# Fitting a minibinder to a Hint domain protein

The surface this binder covers is made of short strands and loops on a Hint domain-containing protein from Paracoccaceae. It combines aromatic and aliphatic side chains with exposed backbone and several charged groups. The binder has 73 residues and meets it with a helix, a loop and a strand. All structures here are predicted, and every outcome is computed from their interfaces rather than measured.

Target sequence: MSMMFVDNLAREANSLGEGTFHGISEGTRIFTANGLRPVEALCAGDRIVTREGVRVLRRVWIEEHAGPAIHVKASTLGTEQPAQDMTFAAGMPVVMRQWRQRGKDARTVVPLLRLVDGVEICRGADEVLRTYTLQFDTDQVVYAAGLEVFCAGTGVDNETWFKRGNIFLS

Starting binder: MKLTLLLINEDGEEKIDLKDLDENAPDYKENIVKLIKMYLEMEDAEKIIAIFDGDEDNPKEFYFENIDDITLN

Predicted starting complex, target first:
């Protein structure tokens, strides 16, 4: 997996202090080998569409926790993406294109908070959310609500992220 | 049948191996169309080539650049 991708995630998590309020909100539909399915219906062994192809889900962690919530209006990120207004954890790690030049492109993982525009993606009051963290053998990017959501794997280069943001593992 | 998507943009191309989608599922074509539309709407690709490679003939290729006209035969 790309070292630049992992390094950017670690720096963004540290700079925002959002490492503990993350995960994919209950009700969010995930693109799987069998179509769109709600994240709460996913189990270990399920085949998930990722940016590297189809990968097998190894674990799902579930948390109920509170923190800054982000409201995303229906269809903000594409046709029926999300299909309805959704609320997400501000620290949900998403892929964002930082800049692009001909022949060069930088994609980084940032907390969803970085996408707030005050119009269609808004910071709301703190909320209790039930969230799901998906884990694969390696770092993967899954597709949810028109977002590319980063899922840290159990690979060598991702240990720091897990220790900072992986509350229910400890 | 092996399905590959080539996502082409100004930065180059990415290859996504989708052979593990269930080609016998009743919504198989619909799911592929949804994936292609999603990639184009995210602007992760300016052009997508869907390659179906499964027979002794040359692979079938379909080209997509416009989210309004995405269909598979």
């Amino acid at each position: 997996m790309s070292m630049m991708f992992v390094d950017n995630l670690a720096r963004e998590a540290n700079s925002l202090g959002e490492g503990t309020f993350h995960g994919i909100s209950e009700g969010t539909r995930i693109f799987t080998a069998n179509g769109l399915r709600p994240v709460e219906a996913l189990c270990a062994g399920d085949r998930i569409v990722t940016r590297e192809g189809v990968r097998v889900l190894r674990r799902v962690w579930i948390e109920e926790h509170a923190g800054p919530a982000i409201h995303v209006k229906a269809s903000t990120l594409g046709t029926e993406q999300p299909a309805q207004d959704m609320t997400f954890a501000a620290g949900m790690p998403v892929v964002m294109r930082q800049w692009r030049q001909r022949g060069k492109d930088a994609r980084t993982v940032v907390p969803l908070l970085r996408l707030v525009d005050g119009v269609e993606i808004c910071r709301g009051a703190d909320e209790v959310l039930r969230t799901y963290t998906l884990q694969f053998d390696t770092d993967q990017v899954v597709y949810a609500a028109g977002l590319e959501v980063f899922c840290a794997g159990t690979g060598v280069d991702n240990e720091t992220w897990f220790k900072r943001g992986n509350i229910f593992l400890s | 049948m092996k399905l590959t998507l080539l996502l082409i943009n100004e930065d180059g191309e990415e290859k996504i191996d989708l052979k593990d989608l269930d080609e016998n599922a009743p919504d198989y074509k619909e799911n592929i169309v949804k994936l292609i539309k999603m990639y184009l709407e995210m602007e992760d690709a300016e052009k997508i080539i869907a390659i179906f490679d499964g027979d002794e003939d040359n692979p079938k290729e379909f080209y997509f650049e416009n989210i309004d006209d995405i269909t598979l035969n």

Each trial mutates the working design, the best so far, and is compared with it.

## The loop and the edges of the helix

Trial 1 changes the binder's Asn9 to Asp and Asp20 to Gly, and scores above the start. Strand position 9 trades a faint contact with the target's Arg97 for one with Arg102. In the loop, Asp20 rests against the target's Val54, whereas glycine only brushes Ala33, Arg47 and Val54. Removing a charge from beside a nonpolar side chain may help, but the two effects cannot be separated. Both mutations enter the working design.

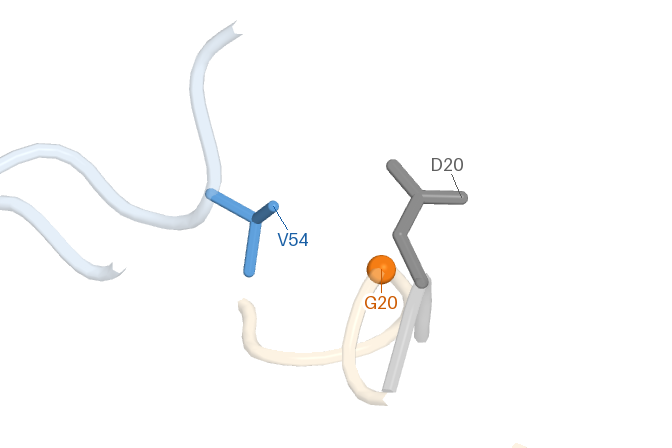
Asp20 to Gly near the target's Val54, with the old side chain gray, the new one orange and target residues blue. Only one of the repeated predictions is pictured each time, with dashes for its possible hydrogen bonds; the description keeps to bonds found in a majority of the models.

Trial 2, Leu21 to Tyr in the binder's loop, scores below the working design. Tyrosine keeps leucine's contact with the target's Ala33 and also reaches Val49, while the binder's Asp44 stops leaning on the target's Arg51. The rigid ring may fit this spot less well, so leucine stays.

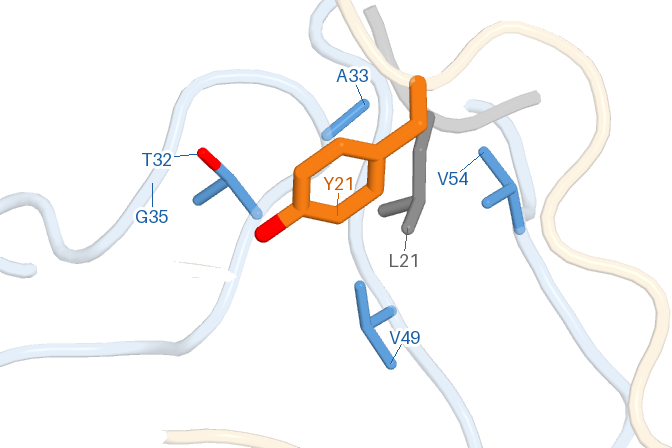
Leu21 to Tyr among the target's Ala33, Val49 and Val54.

Trial 3 pairs Ile16 to Val with Glu41 to Gln and is predicted to bind more weakly. Strand position 16 only skims the target either way. On the helix, Glu41 lies against the target's Gly78 and Thr79 and hydrogen bonds to Thr79, including its backbone. Neutral glutamine loses those bonds, a plausible cost that gains elsewhere do not offset. Neither mutation is kept.

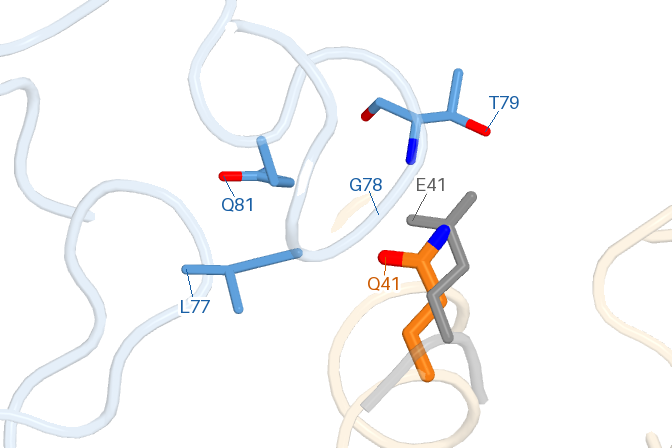
Glu41 to Gln beside the target's Leu77, Gly78 and Thr79.

## The helix near the target's Phe31

Trial 4 changes the binder's Asn31 to Trp, and the design is predicted to bind more tightly. Asparagine rests only on the target's Gly35. Tryptophan spreads across Phe31, Gly35 and Leu36 and hydrogen bonds to the backbone of Thr32. Its indole seems well matched to this patch, offering a broad nonpolar face and an NH donor. Although some hydrogen bonds elsewhere disappear, Trp31 is carried forward.

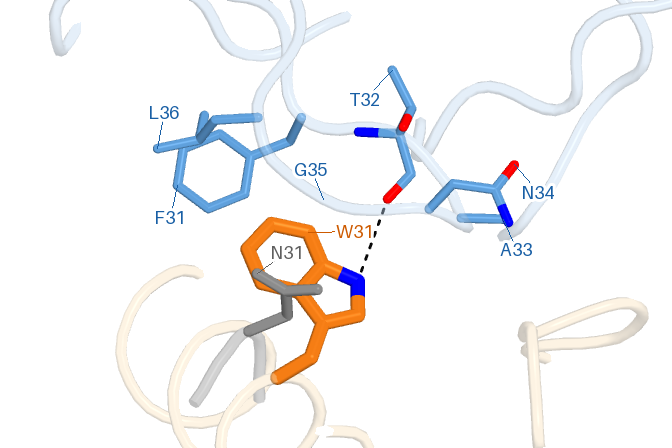
Asn31 to Trp against the target's Phe31, Thr32, Gly35 and Leu36.

With Lys19 to Phe and Trp31 to Leu, trial 5 scores far below the working design. Loop position 19 grazes the target's Val54 before and after. Leucine still meets the target's Phe31 and Gly35, but misses Leu36 and has no side-chain donor for Thr32. The binder's Tyr39 also loses its hold on the target's Val49 and Thr50. Losing the indole is the likelier cause, though it is not isolated, and both mutations are dropped.

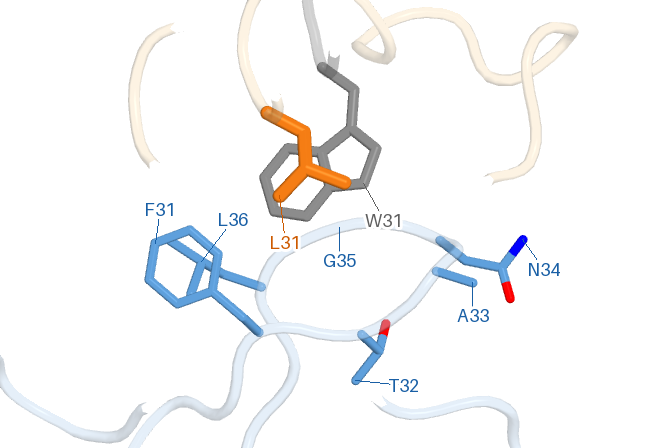
Trp31 to Leu beside the target's Phe31, Thr32, Gly35 and Leu36.

## Around the target's arginines

Trial 6, Glu10 to Val in a binder loop, is predicted to bind more weakly. Either residue makes only glancing contact with the target's Arg102, but the binder's Glu14 loses its salt bridge to Arg51. Removing an acid near so many arginines may weaken the overall attraction. Glu10 remains.

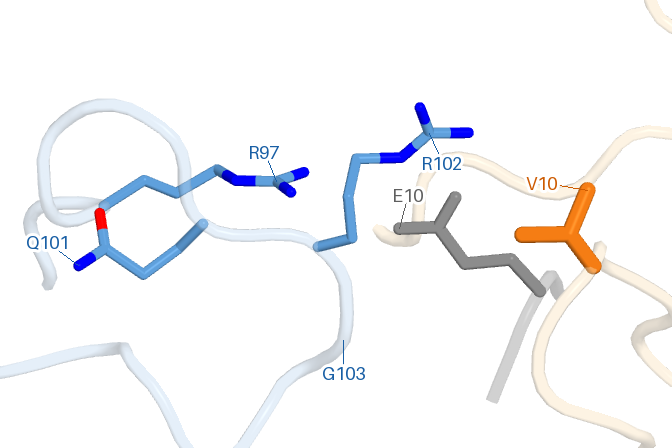
Glu10 to Val near the target's Arg97 and Arg102.

In trial 7, Asp44 to Ser scores below the working design and is discarded. This residue, just past the binder's helix, now forms a salt bridge with the target's Arg97, which serine merely brushes. The binder's Leu18 also comes off the target's Val54. The lost charge pair may contribute in this setting.

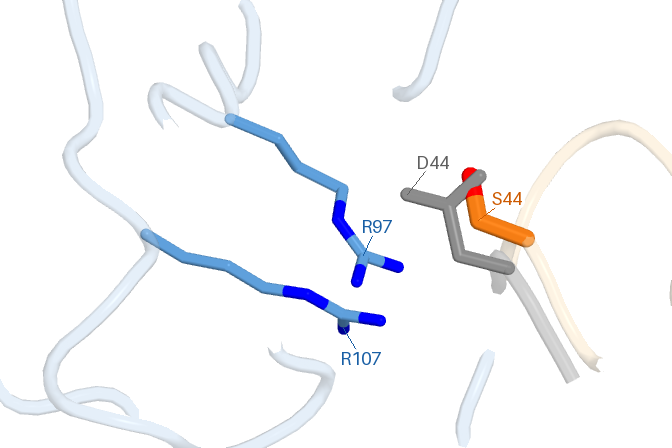
Asp44 to Ser near the target's Arg97 and Arg107.

Trial 8 changes Asp44 to Lys and is predicted to bind much more weakly. Lysine pairs with the target's Glu148 instead of Arg97, and the binder shifts. Its Tyr39 leaves the target's Val49, and its Glu43 loses a hydrogen bond to Tyr143. A positive charge beside the arginines probably unsettles the pose, at a cost the new salt bridge cannot repay. Aspartate is retained.

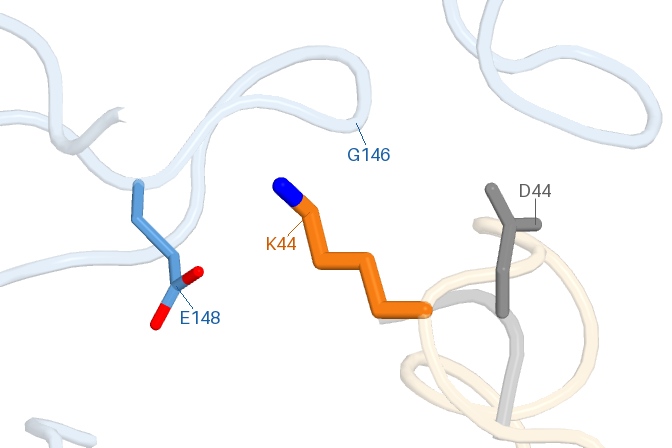
Asp44 to Lys near the target's Gly146 and Glu148, with the old binder laid onto the new pose.

## The helix face and the neighboring loops

Trial 9 combines Leu35 to Met with Met42 to Phe, and scores below the working design. Met35 adds the target's Phe31 to leucine's contact with Val49. Phe42 covers the same Tyr143, Gly146, Leu147 and Glu148 as methionine, and its backbone hydrogen bonds to Arg97 and Arg107. However, the binder's Glu14, Trp31 and Glu43 each lose a polar interaction. The new helix side chains may gain local contact at their neighbors' expense, and neither is adopted.

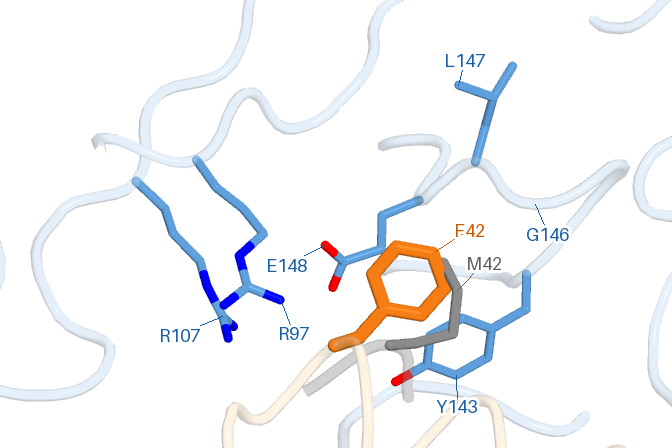
Met42 to Phe among the target's Arg97, Arg107, Tyr143 and Glu148.

For trial 10, Lys19 to Thr, the prediction is tighter binding. Both side chains hardly reach the target's Val54, so direct contact explains little. Nearby, the binder's Asp22 gains a backbone-to-backbone hydrogen bond with the target's Ala33 and settles against Asn34, while Leu18 leaves Val54. Threonine may favor a useful loop shape, and it joins the working design.

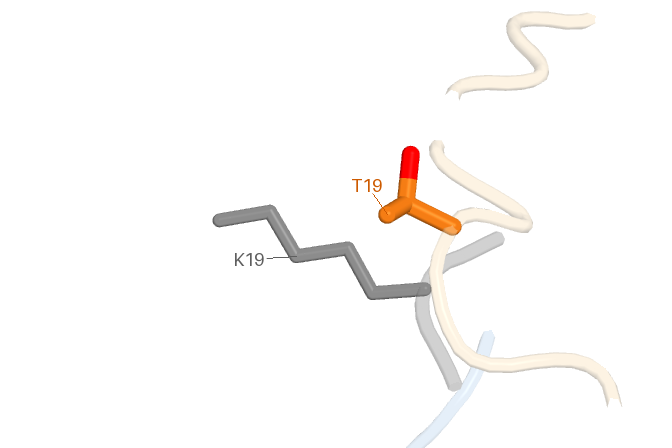
Lys19 to Thr, with no target residue close enough to be drawn.

Trial 11 makes Leu35 to Val and Asp44 to Gly, and scores above the working design. Leucine touches the target's Phe31 and Val49 in this model, while valine keeps only Val49, and the binder's Trp31 gains contact with Asn34. Asp44 is by now only grazing Arg97, and glycine makes no consistent contact, so the earlier salt bridge appears dispensable. A smaller residue at 35 might let the helix settle, but the credit belongs to the pair. Both are carried forward.

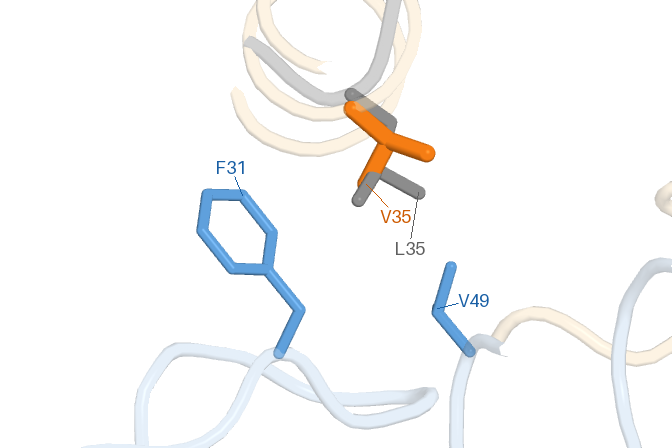
Leu35 to Val beside the target's Phe31 and Val49.

Trial 12 repeats Leu21 to Tyr on this newer design and scores far below it. Tyrosine still rests on the target's Ala33, but the binder's Asp22 loses both its backbone bond to Ala33 and its contact with Asn34. The bulkier ring probably displaces the loop, which now has more to lose. Leucine stays.

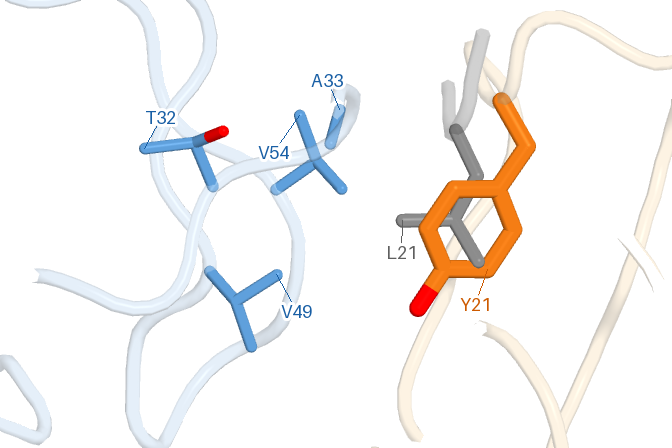
Leu21 to Tyr near the target's Thr32, Ala33, Val49 and Val54.

Trial 13, with Asp9 to Glu and Leu21 to Ala, is predicted to bind far more weakly. The binder adopts a different pose, in which Glu9 forms a salt bridge with the target's Arg107, whereas Asp9 only skirts Arg100. Alanine replaces leucine's firm contact on Ala33 with faint ones to Ala33, Val49 and Val54. It may be too small to seat the loop, though either mutation could drive the move. Both are set aside.

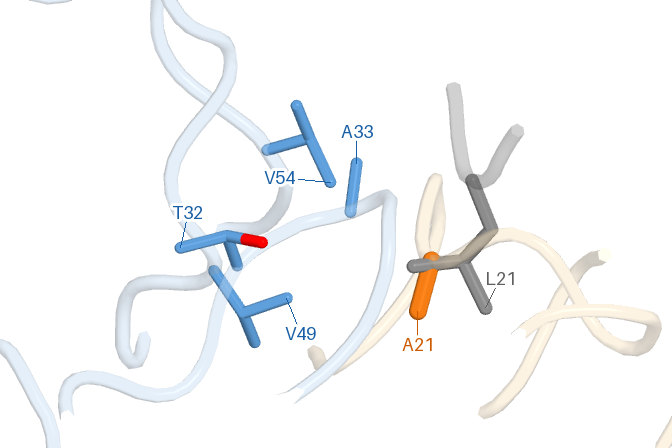
Leu21 to Ala near the target's Ala33, Val49 and Val54.

In trial 14, Thr19 to Ala scores below the working design, so threonine is kept. The marginal contact with the target's Val54 is unchanged. The binder's Leu18 gains the target's Gly53, while its Val35 loses Val49. Any benefit of threonine again seems indirect, and the contacts do not show how it arises.

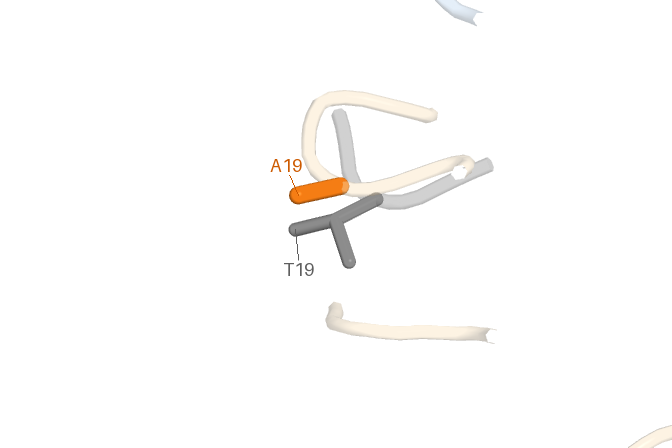
Thr19 to Ala, with no target residue within drawing range.

## Along the length of the helix

Trial 15 changes Val35 to Ala and Glu43 to Asp, and scores far below the working design. The variant cannot be placed reliably on the target, so its contacts are unknown. In the working design, Val35 sits against the target's Val49, and Glu43 forms salt bridges with Arg51, Arg97 and Arg107 and a hydrogen bond with Tyr143, despite the like charge of nearby Glu148. Shortening either side chain could put its partners out of reach. Neither mutation is retained.

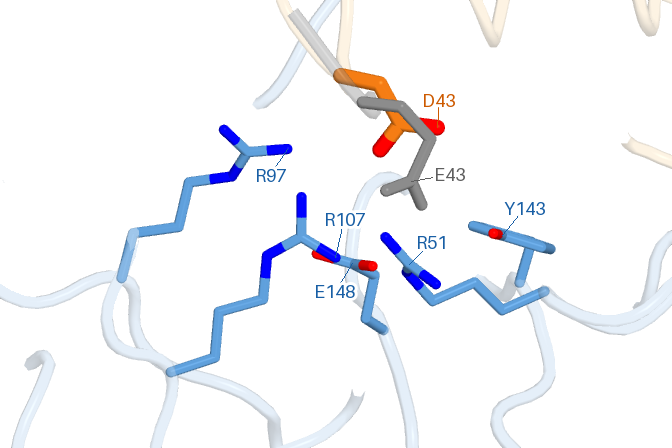
Glu43 to Asp among the target's Arg51, Arg97, Arg107 and Tyr143, with the variant laid onto the earlier design's pose.

Trial 16 returns the binder's Trp31 to Asn, and predicted binding is much weaker. Tryptophan's coverage of the target's Phe31, Asn34, Gly35 and Leu36, along with its bond to Thr32, gives way to light contact with Ala33, Asn34 and Gly35. Farther along the helix, Tyr39 loses the target's Val49 and Glu43 loses Arg97. This single reversal suggests that the indole helps position the whole helix, and it stays.

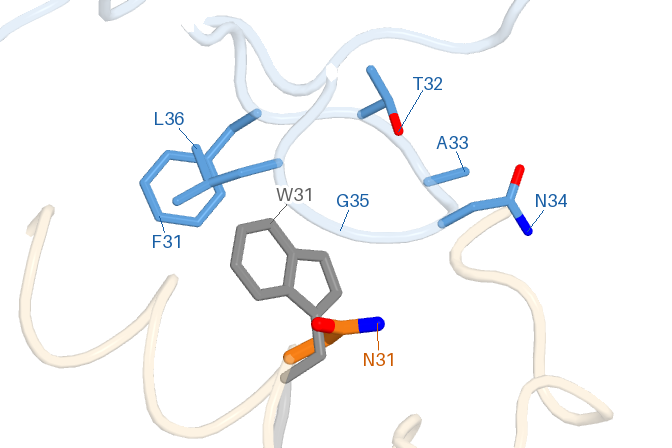
Trp31 to Asn beside the target's Phe31, Thr32, Asn34, Gly35 and Leu36.

Trial 17, Val35 to Ile with Tyr39 to Leu, scores far below the working design. Isoleucine meets the target's Phe31 instead of Val49. Leucine keeps tyrosine's contact with Tyr143 but loses Val49 and, lacking a hydroxyl, the hydrogen bond to the backbone of Thr50. Leaving Val49 uncovered and Thr50 without that partner probably hurts, although the blame cannot be divided. Both mutations are dropped.

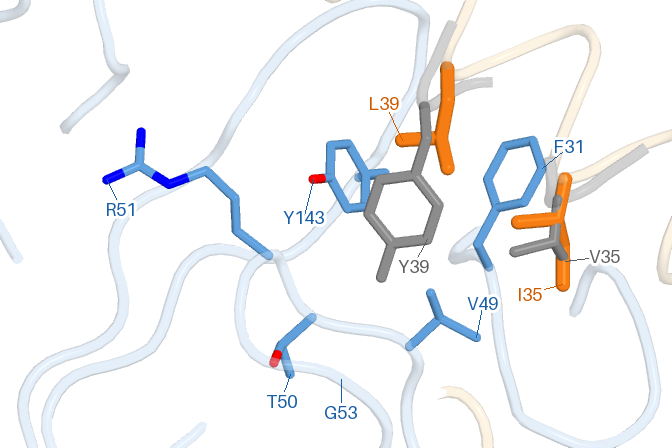
Tyr39 to Leu and Val35 to Ile near the target's Phe31, Val49, Thr50 and Tyr143.

## What this surface favors

The best design overall comes from trial 11 and scores far above the start, with a confidently predicted interface. It carries Asn9 to Asp, Lys19 to Thr, Asp20 to Gly, Asn31 to Trp, Leu35 to Val and Asp44 to Gly.

Final binder: MKLTLLLIDEDGEEKIDLTGLDENAPDYKEWIVKVIKMYLEMEGAEKIIAIFDGDEDNPKEFYFENIDDITLN

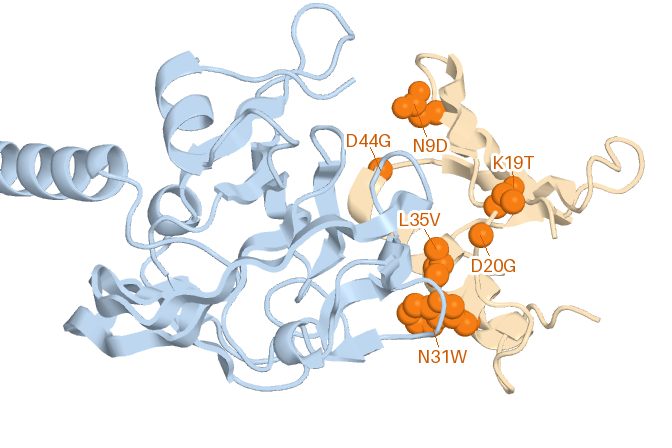
The final complex, with the target pale blue, the binder pale orange and the side chains that differ from the start as orange spheres.

The predictions favor a helix with tryptophan at binder position 31, covering the target's Phe31 to Leu36 stretch and hydrogen bonding to Thr32. This is the best isolated preference. Paired mutations also point to a compact valine at 35 against Val49, a tyrosine at 39 reaching Val49, Thr50 and Tyr143, and a full-length glutamate at 43 among the arginines. The binder's Met38 and Met42 add flexible nonpolar contact around the target's Tyr143.

In the loop, the models favor threonine at 19 and a medium-sized leucine at 21, alongside Gly20 and Asp22, which bond through their backbones to the target's Arg47 and Ala33. They also favor keeping the binder's acidic Glu10 and Glu14 near the arginines, while position 44 can do without a side chain in the Val35 design.

The predictions argue against tyrosine at 21, lysine at 44, smaller residues at 31, and added contacts that come at the price of the hydrogen bonds and salt bridges already holding the binder in place.